Designing a minibinder against an Activator of Hsp90 ATPase homologue 1/2-like protein

The target is Activator of Hsp90 ATPase homologue 1/2-like C-terminal domain-containing protein.

Target sequence: MSEKSITVSRVIDAPAEEIFEVLTLPAKHPDLDASGTVVSGTDQRIQNVGDVFVMNMHAEMMGGDYKTENHVTGLDPNKLIAWKPCPEGTTVEDNGWEWMYELQPEGSDSTTVTLTYSWEHANPKVTKKISFPLFGEKVLEESLERLASTVAGS

Starting binder sequence: SRRERLKEAALEKLREMHRSGIVISYLGVVNVLHQHSKNFGSFSRDEMREIMDEVWEQVQRELQ

In silico complex, binder last:
Amino acid sequence: MSEKSITVSRVIDAPAEEIFEVLTLPAKHPDLDASGTVVSGTDQRIQNVGDVFVMNMHAEMMGGDYKTENHVTGLDPNKLIAWKPCPEGTTVEDNGWEWMYELQPEGSDSTTVTLTYSWEHANPKVTKKISFPLFGEKVLEESLERLASTVAGS
Amino acid sequence: SRRERLKEAALEKLREMHRSGIVISYLGVVNVLHQHSKNFGSFSRDEMREIMDEVWEQVQRELQ
């Protein structure tokens, strides 16, 4: 069975609550981005499964500026947030890849953060034309490093 | 037709991208078509899917 996801973990020296506050605020996501594509996001906190948050993006391979509509698929306060990104003009059904952050406290001041990038449920018609993974393990590891730095600077 | 004008506009942009050294991906085609479609009125989802397929096939023949 071919690999359908990438998972990385990092211990971050902060309480889960502080990490979750960063993850649920799209305006902070550019600070976490290791891909070089995320420009800005809304200052509205993600609150519920089914919420959609918009990110402004830029990539030459996409032809320049674009937006993503990110559909929240999982939210468990201080424990989990997940979403499926959709470039504007597409739907979750068209795409189906997913980002998931999981938080496990290791004590009062330390949290193990696990980031999963999954295309397990991506549309087969699309996976034939998109070479997954679009990002490797190193990008995910750097994203967690940036998350640690962002939380430390708040 | 506005469909053919959209395809021509998108292909022009995609060729420009290819000339500058960008490897043309399926998501790139999707986004270029989406952004240019705004200039030609609305297209149904089925029409856009057909246009995307046609342009992707043209890209594979011409730019790959």

All structures and effects on binding described here are computed predictions, not laboratory measurements.

What does K13R/G28K do to the starting binder, whose K13 grazes the target's G63 and whose G28 grazes the target's M61 and M62? The variant is expected to be a far weaker binder. It cannot be placed reliably on the target, perhaps because lysine needs room that glycine, with no side chain, does not.

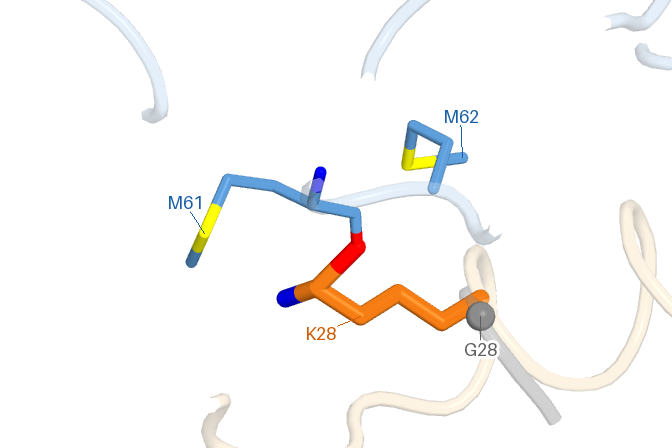
G28K beside target M61 and M62, with the old residue gray, the new one orange and the target's residues blue. In every panel, a dashed line is a polar contact in that particular model; the text counts only contacts that most of the models share.

The binder's Y26 rests on target K129, and its L27 on target M62, W97 and I130, so how does Y26R/L27K fare? A much weaker binder is expected, with no dependable bound position. Burying lysine's charge among three nonpolar side chains is a likely cost.

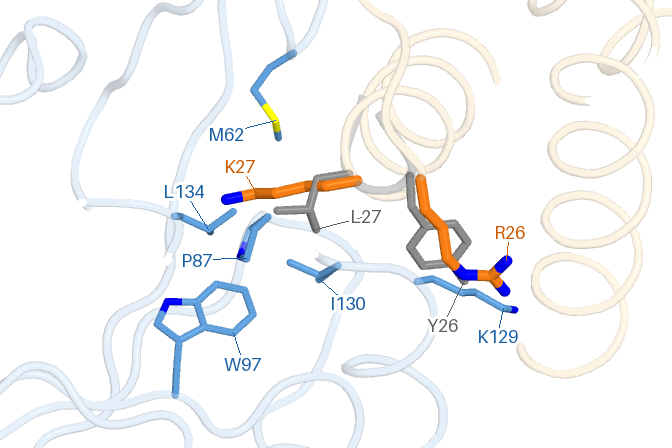
Y26R/L27K, overlaid on the earlier design's pose, with target M62, W97, K129 and I130.

What about Y26E/L27R, at the same two positions in the second helix? This too is expected to be a far weaker binder, and its placement is uncertain. Glutamate could in principle pair with target K129, but any benefit is probably outweighed by the charge at binder position 27.

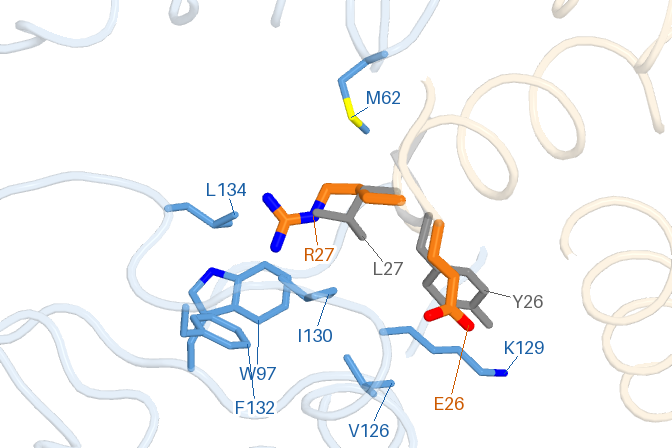
Y26E/L27R, overlaid on the earlier design's pose, with target M62, W97, K129 and I130.

What follows from L27M/R45H, which changes that leucine and a third-helix arginine salt-bridged to target D94? The result is expected to be about as strong a binder as the start, which remains the running best. M27 keeps leucine's partners and adds target P87, while H45 hydrogen-bonds to target D94. Another nonpolar residue seems acceptable at 27.

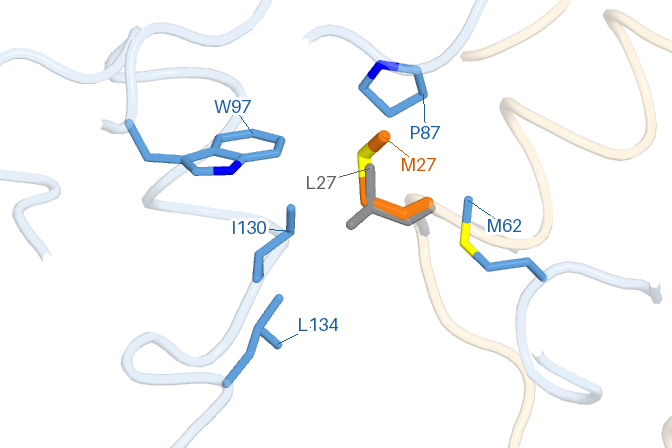
L27M with target M62, P87, W97 and I130.

How does K13R/L27F do, changing the lysine near target G63 and the same leucine? It is expected to be a comparable binder and is not kept. R13 hydrogen-bonds to the backbone of target G63, and F27 additionally reaches target P87, N95 and V126. Losses elsewhere, including binder I22's contact with target M61, may offset these gains.

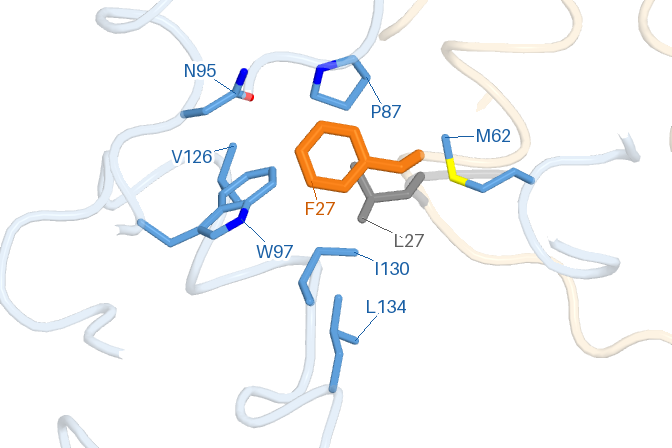
L27F with target M62, P87, N95, W97, V126 and I130.

The binder's N31 lies against target M62 and hydrogen-bonds to its backbone. What happens when it changes along with the lightly touching K13, in K13L/N31Y? The prediction is a much weaker binder. No trustworthy complex emerges, possibly because tyrosine is too large to reproduce asparagine's close backbone bond.

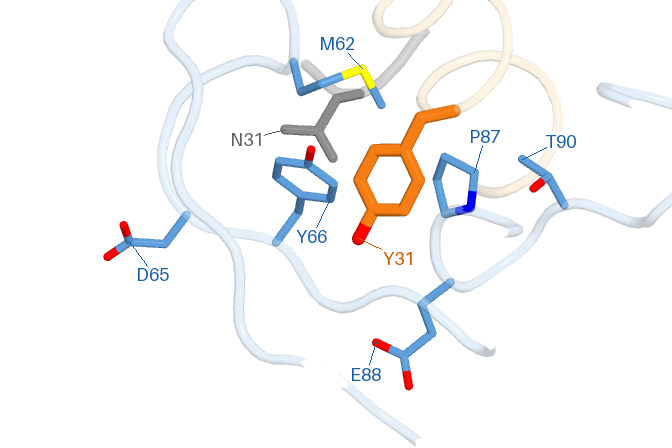
N31Y with target M62, D65, Y66 and P87.

Where does G28M/R49H lead, given that G28 only brushes target M61 and M62, and R49 target D94? It is expected to give a far weaker binder, without a reliable docked position. Crowding at 28 is again plausible, this time without a charge, though R49H may contribute.

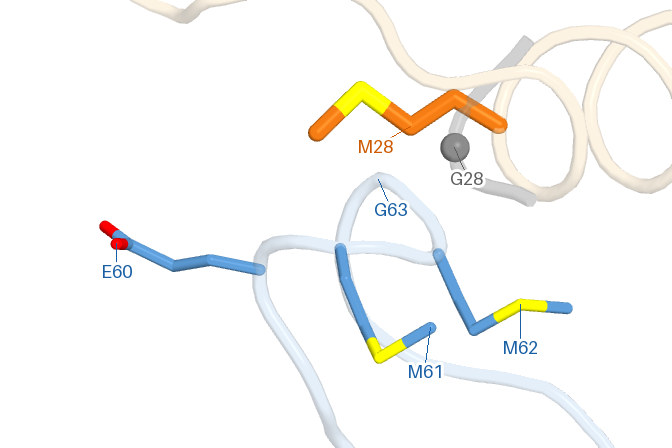
G28M with target E60, M61, M62 and G63.

Binder K38 and D53 form salt bridges with target E88 and K129, respectively. What does K38A/D53E do? Neither a stronger nor a weaker binder is expected, so the start stays. A38 loses steady contact while E53 keeps its bridge, suggesting that the pairing with target E88 is dispensable.

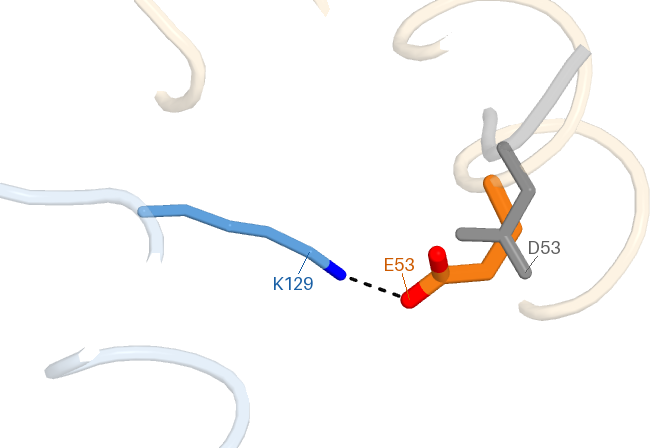
D53E with target K129.

How does K13R/R45K compare, altering the residue near target G63 and the one paired with target D94? It is expected to be a binder of similar strength and is set aside. R13 bonds to the backbone of target G63, while K45 gives up the salt bridge and merely skims target T91. The effects may cancel, or both may be small.

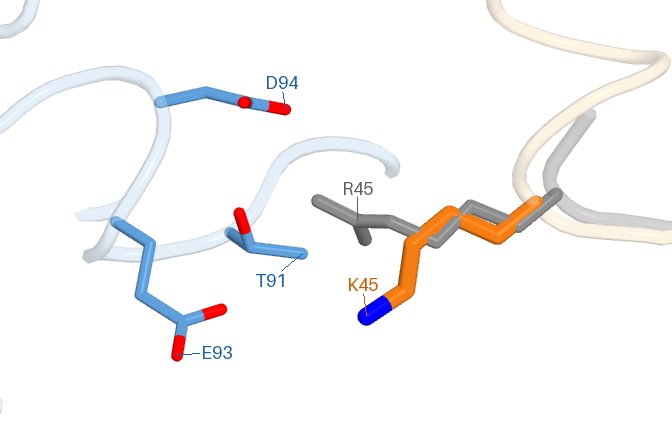
R45K with target T91, E93 and D94.

In the second helix, Y26 leans on target K129, and H34 on target E88 and G89. What comes of Y26W/H34Y? This variant is expected to be a stronger binder and becomes the running best. W26 touches target I130 as well as K129, Y34 keeps histidine's partners, and binder K38 loses its salt bridge. The larger rings probably bury more surface, though their shares are not separated here.

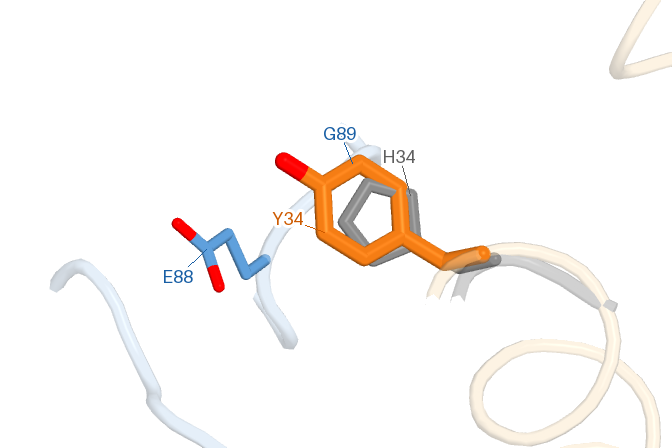
H34Y with target E88 and G89.

With W26 lying on target K129 and I130, and binder Q58 making no lasting contact, what does W26F/Q58E do? A weaker binder than the running best is expected. F26 retains only target K129, and E58 stays out of contact. This points to the value of tryptophan's reach, although the added charge could also matter.

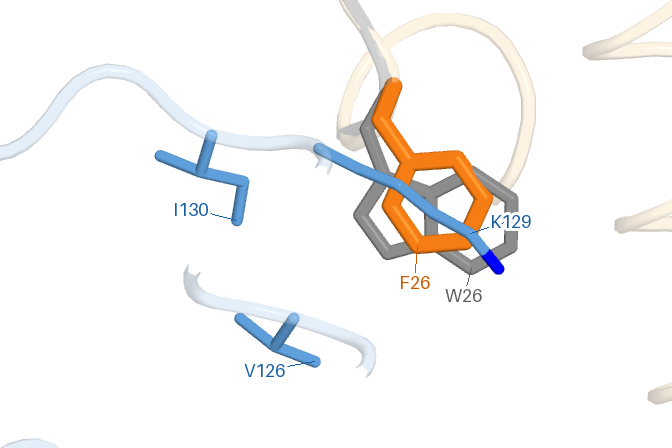
W26F with target V126, K129 and I130.

What is the effect of G28M/D53Q, changing the glycine beside target M61 and M62 and the aspartate paired with target K129? The design is expected to be a far weaker binder, and no convincing bound arrangement appears. Methionine probably crowds the interface again, and neutral glutamine cannot form a salt bridge.

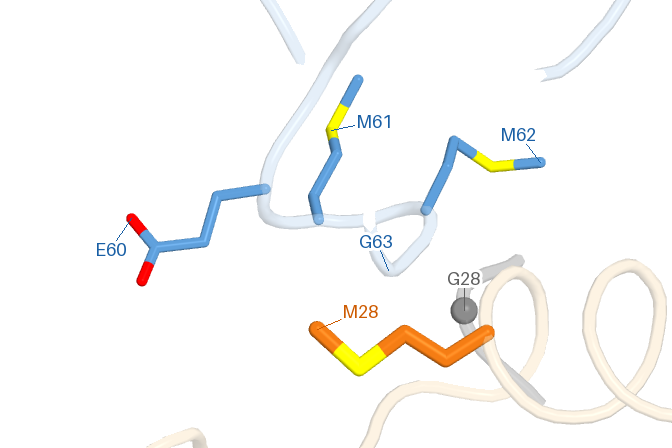
G28M with target E60, M61, M62 and G63.

In the running best, R45 hydrogen-bonds to the backbone of target G89 and rests on target T91, while its third-helix neighbor M52 has no stable contact. How does R45L/M52Y fare? A stronger binder is expected, and both changes carry forward. L45 touches the target only lightly, Y52 takes over the backbone bond, and binder R49 gains a hydrogen bond to target T91. Tyrosine may hold this target loop with less loss of flexibility than arginine, but neither change is tested alone.

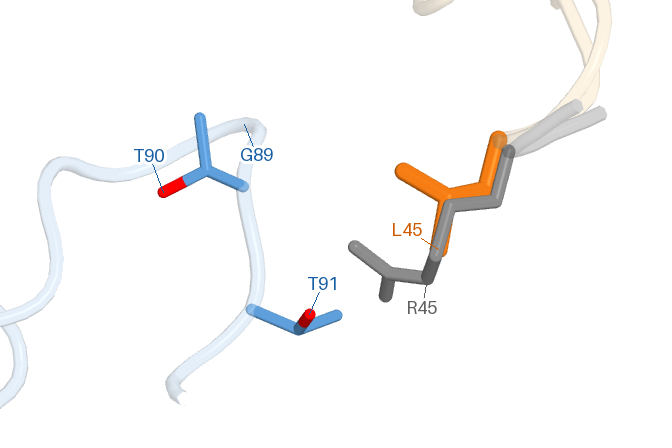
R45L with target G89, T90 and T91.

Binder N31 now bonds to the backbone of target M62 and D65 and contacts target M62 and Y66, while binder R49 hydrogen-bonds to target T91 and pairs with target D94. What does N31L/R49H bring? It is expected to be a weaker binder. L31 sits against target M62, Y66 and P87 without hydrogen bonds, and H49 touches and hydrogen-bonds to target D94 without a salt bridge. Extra packing apparently fails to replace the lost polar contacts.

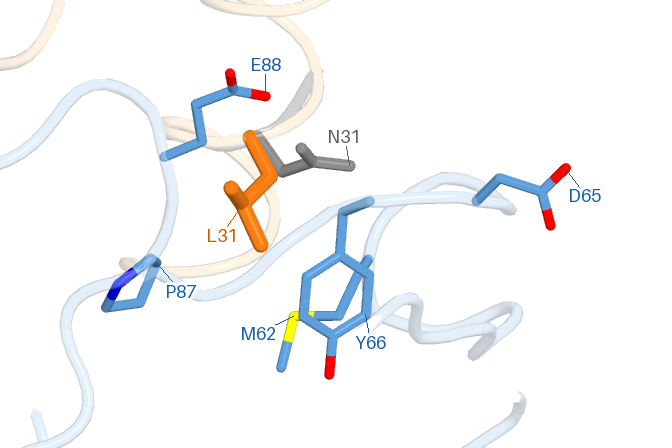
N31L with target M62, D65, Y66 and P87.

In the loop before the binder's second helix, V23 has no persistent contact and S25 just reaches target M61. What about V23P/S25I? The pair is expected to make a stronger binder and joins the running best. Both new residues press against target M61, whose nonpolar side chain probably suits them. Proline may also stiffen the loop.

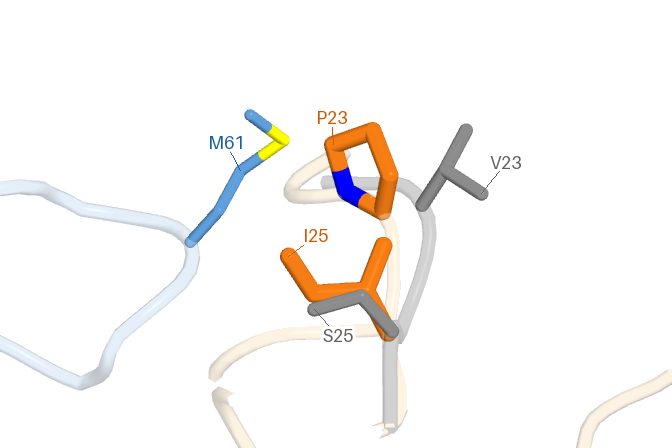
V23P/S25I with target M61.

How does I25F/Q35H do, with I25 resting on target M61, and Q35 grazing target D65, Y66 and E88? A much weaker binder is expected. F25 spreads onto target M62 and I130, and H35 has no steady partner. The ring may displace its neighbors, since binder L27 loses target I130 and binder N31 loses target D65 and Y66.

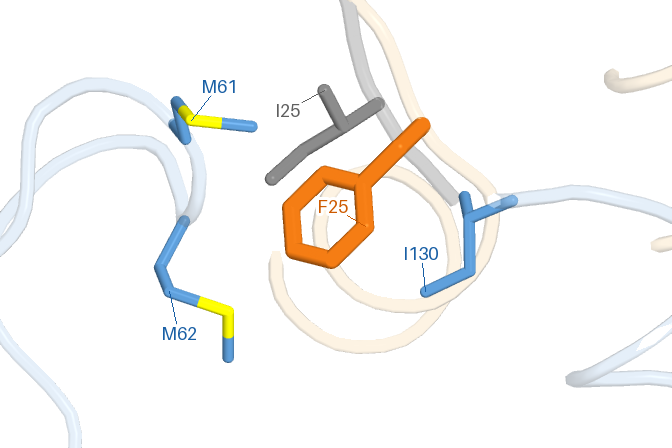
I25F with target M61, M62 and I130.

What results from N31H/D53F, replacing the asparagine bonded to the backbone of target M62 and D65 and the aspartate bridged to target K129? The variant is expected to be a far weaker binder. H31 lies against target M62 and Y66, and F53 against target K129, but both backbone bonds and the salt bridge disappear. Contact alone seems a poor substitute for them.

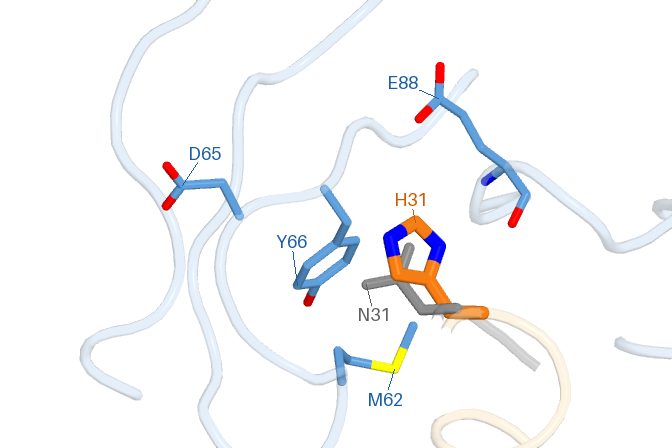
N31H with target M62, D65, Y66 and E88.

The first helix's M17 covers target G63, and the loop's P23 meets target M61. What does M17Y/P23V do? Here the expectation is a weaker binder. Y17 adds a hydrogen bond to the backbone of target G63, but binder K13 loses its packing there, and binder I22 and V23 no longer sit snugly on target M61. The looser fit probably outweighs the new bond.

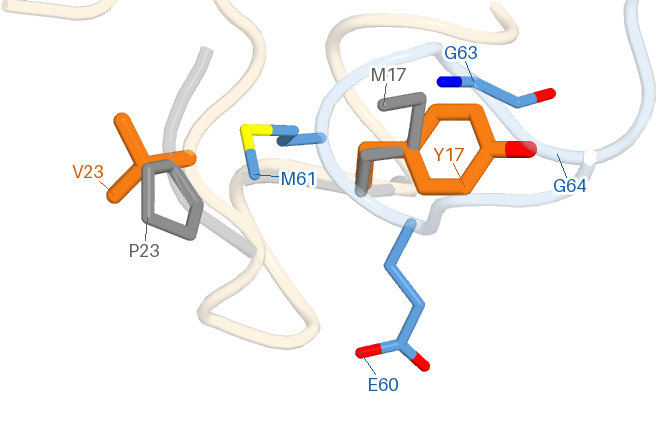
M17Y/P23V with target E60, M61, G63 and G64.

What happens with G28L/Y52S, where G28 skims target M61 and M62, and Y52 touches target G89 and bonds to its backbone? A far weaker binder is expected. S52 falls out of contact, and although L28 meets target M62, binder K13, P23 and N31 all lose packing. Leucine may wedge the surfaces apart, while serine seems too short to replace tyrosine.

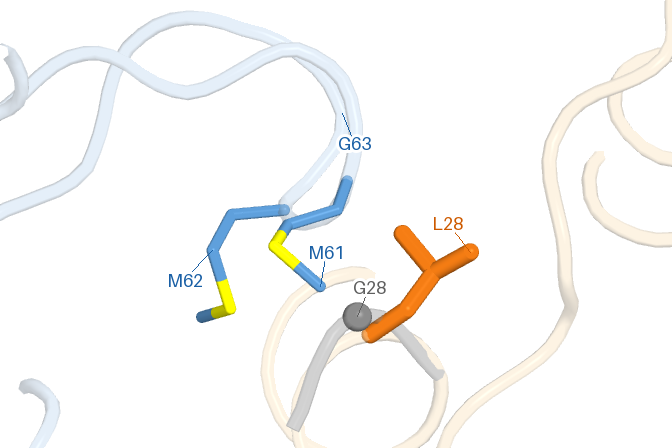
G28L with target M61, M62 and G63.

The best design overall carries V23P/S25I/Y26W/H34Y/R45L/M52Y. It is expected to be a far stronger binder than the start, and its interface is predicted with confidence.

Final binder sequence: SRRERLKEAALEKLREMHRSGIPIIWLGVVNVLYQHSKNFGSFSLDEMREIYDEVWEQVQRELQ

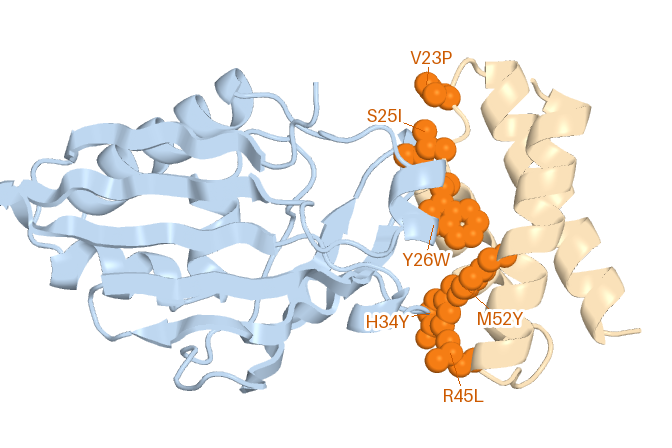
The whole final complex, with the target pale blue, the binder pale orange and the side chains that differ from the start as orange spheres.

For this target, the predictions favor closely fitted nonpolar side chains: binder I22, P23 and I25 around target M61, binder M17 over target G63, and binder L27 against target M62, W97 and I130, where methionine or phenylalanine also seems tolerated. They favor large aromatics alongside, with binder W26 on target K129 and I130, binder W56 on target K129, and binder Y34 on target E88 and G89. The preferred polar contacts run from binder N31 to the backbone of target M62 and D65, from binder Y52 to the backbone of target G89, from binder R49 to target T91 and D94, and from an acid at binder position 53 to target K129.

Because the changes come in pairs, what to avoid is an inference. In the binder, the predictions argue against replacing G28 with a bulky residue, placing a positive charge at 27 or phenylalanine at 25, and trading the polar bonds at 31, 49 and 53 for packing.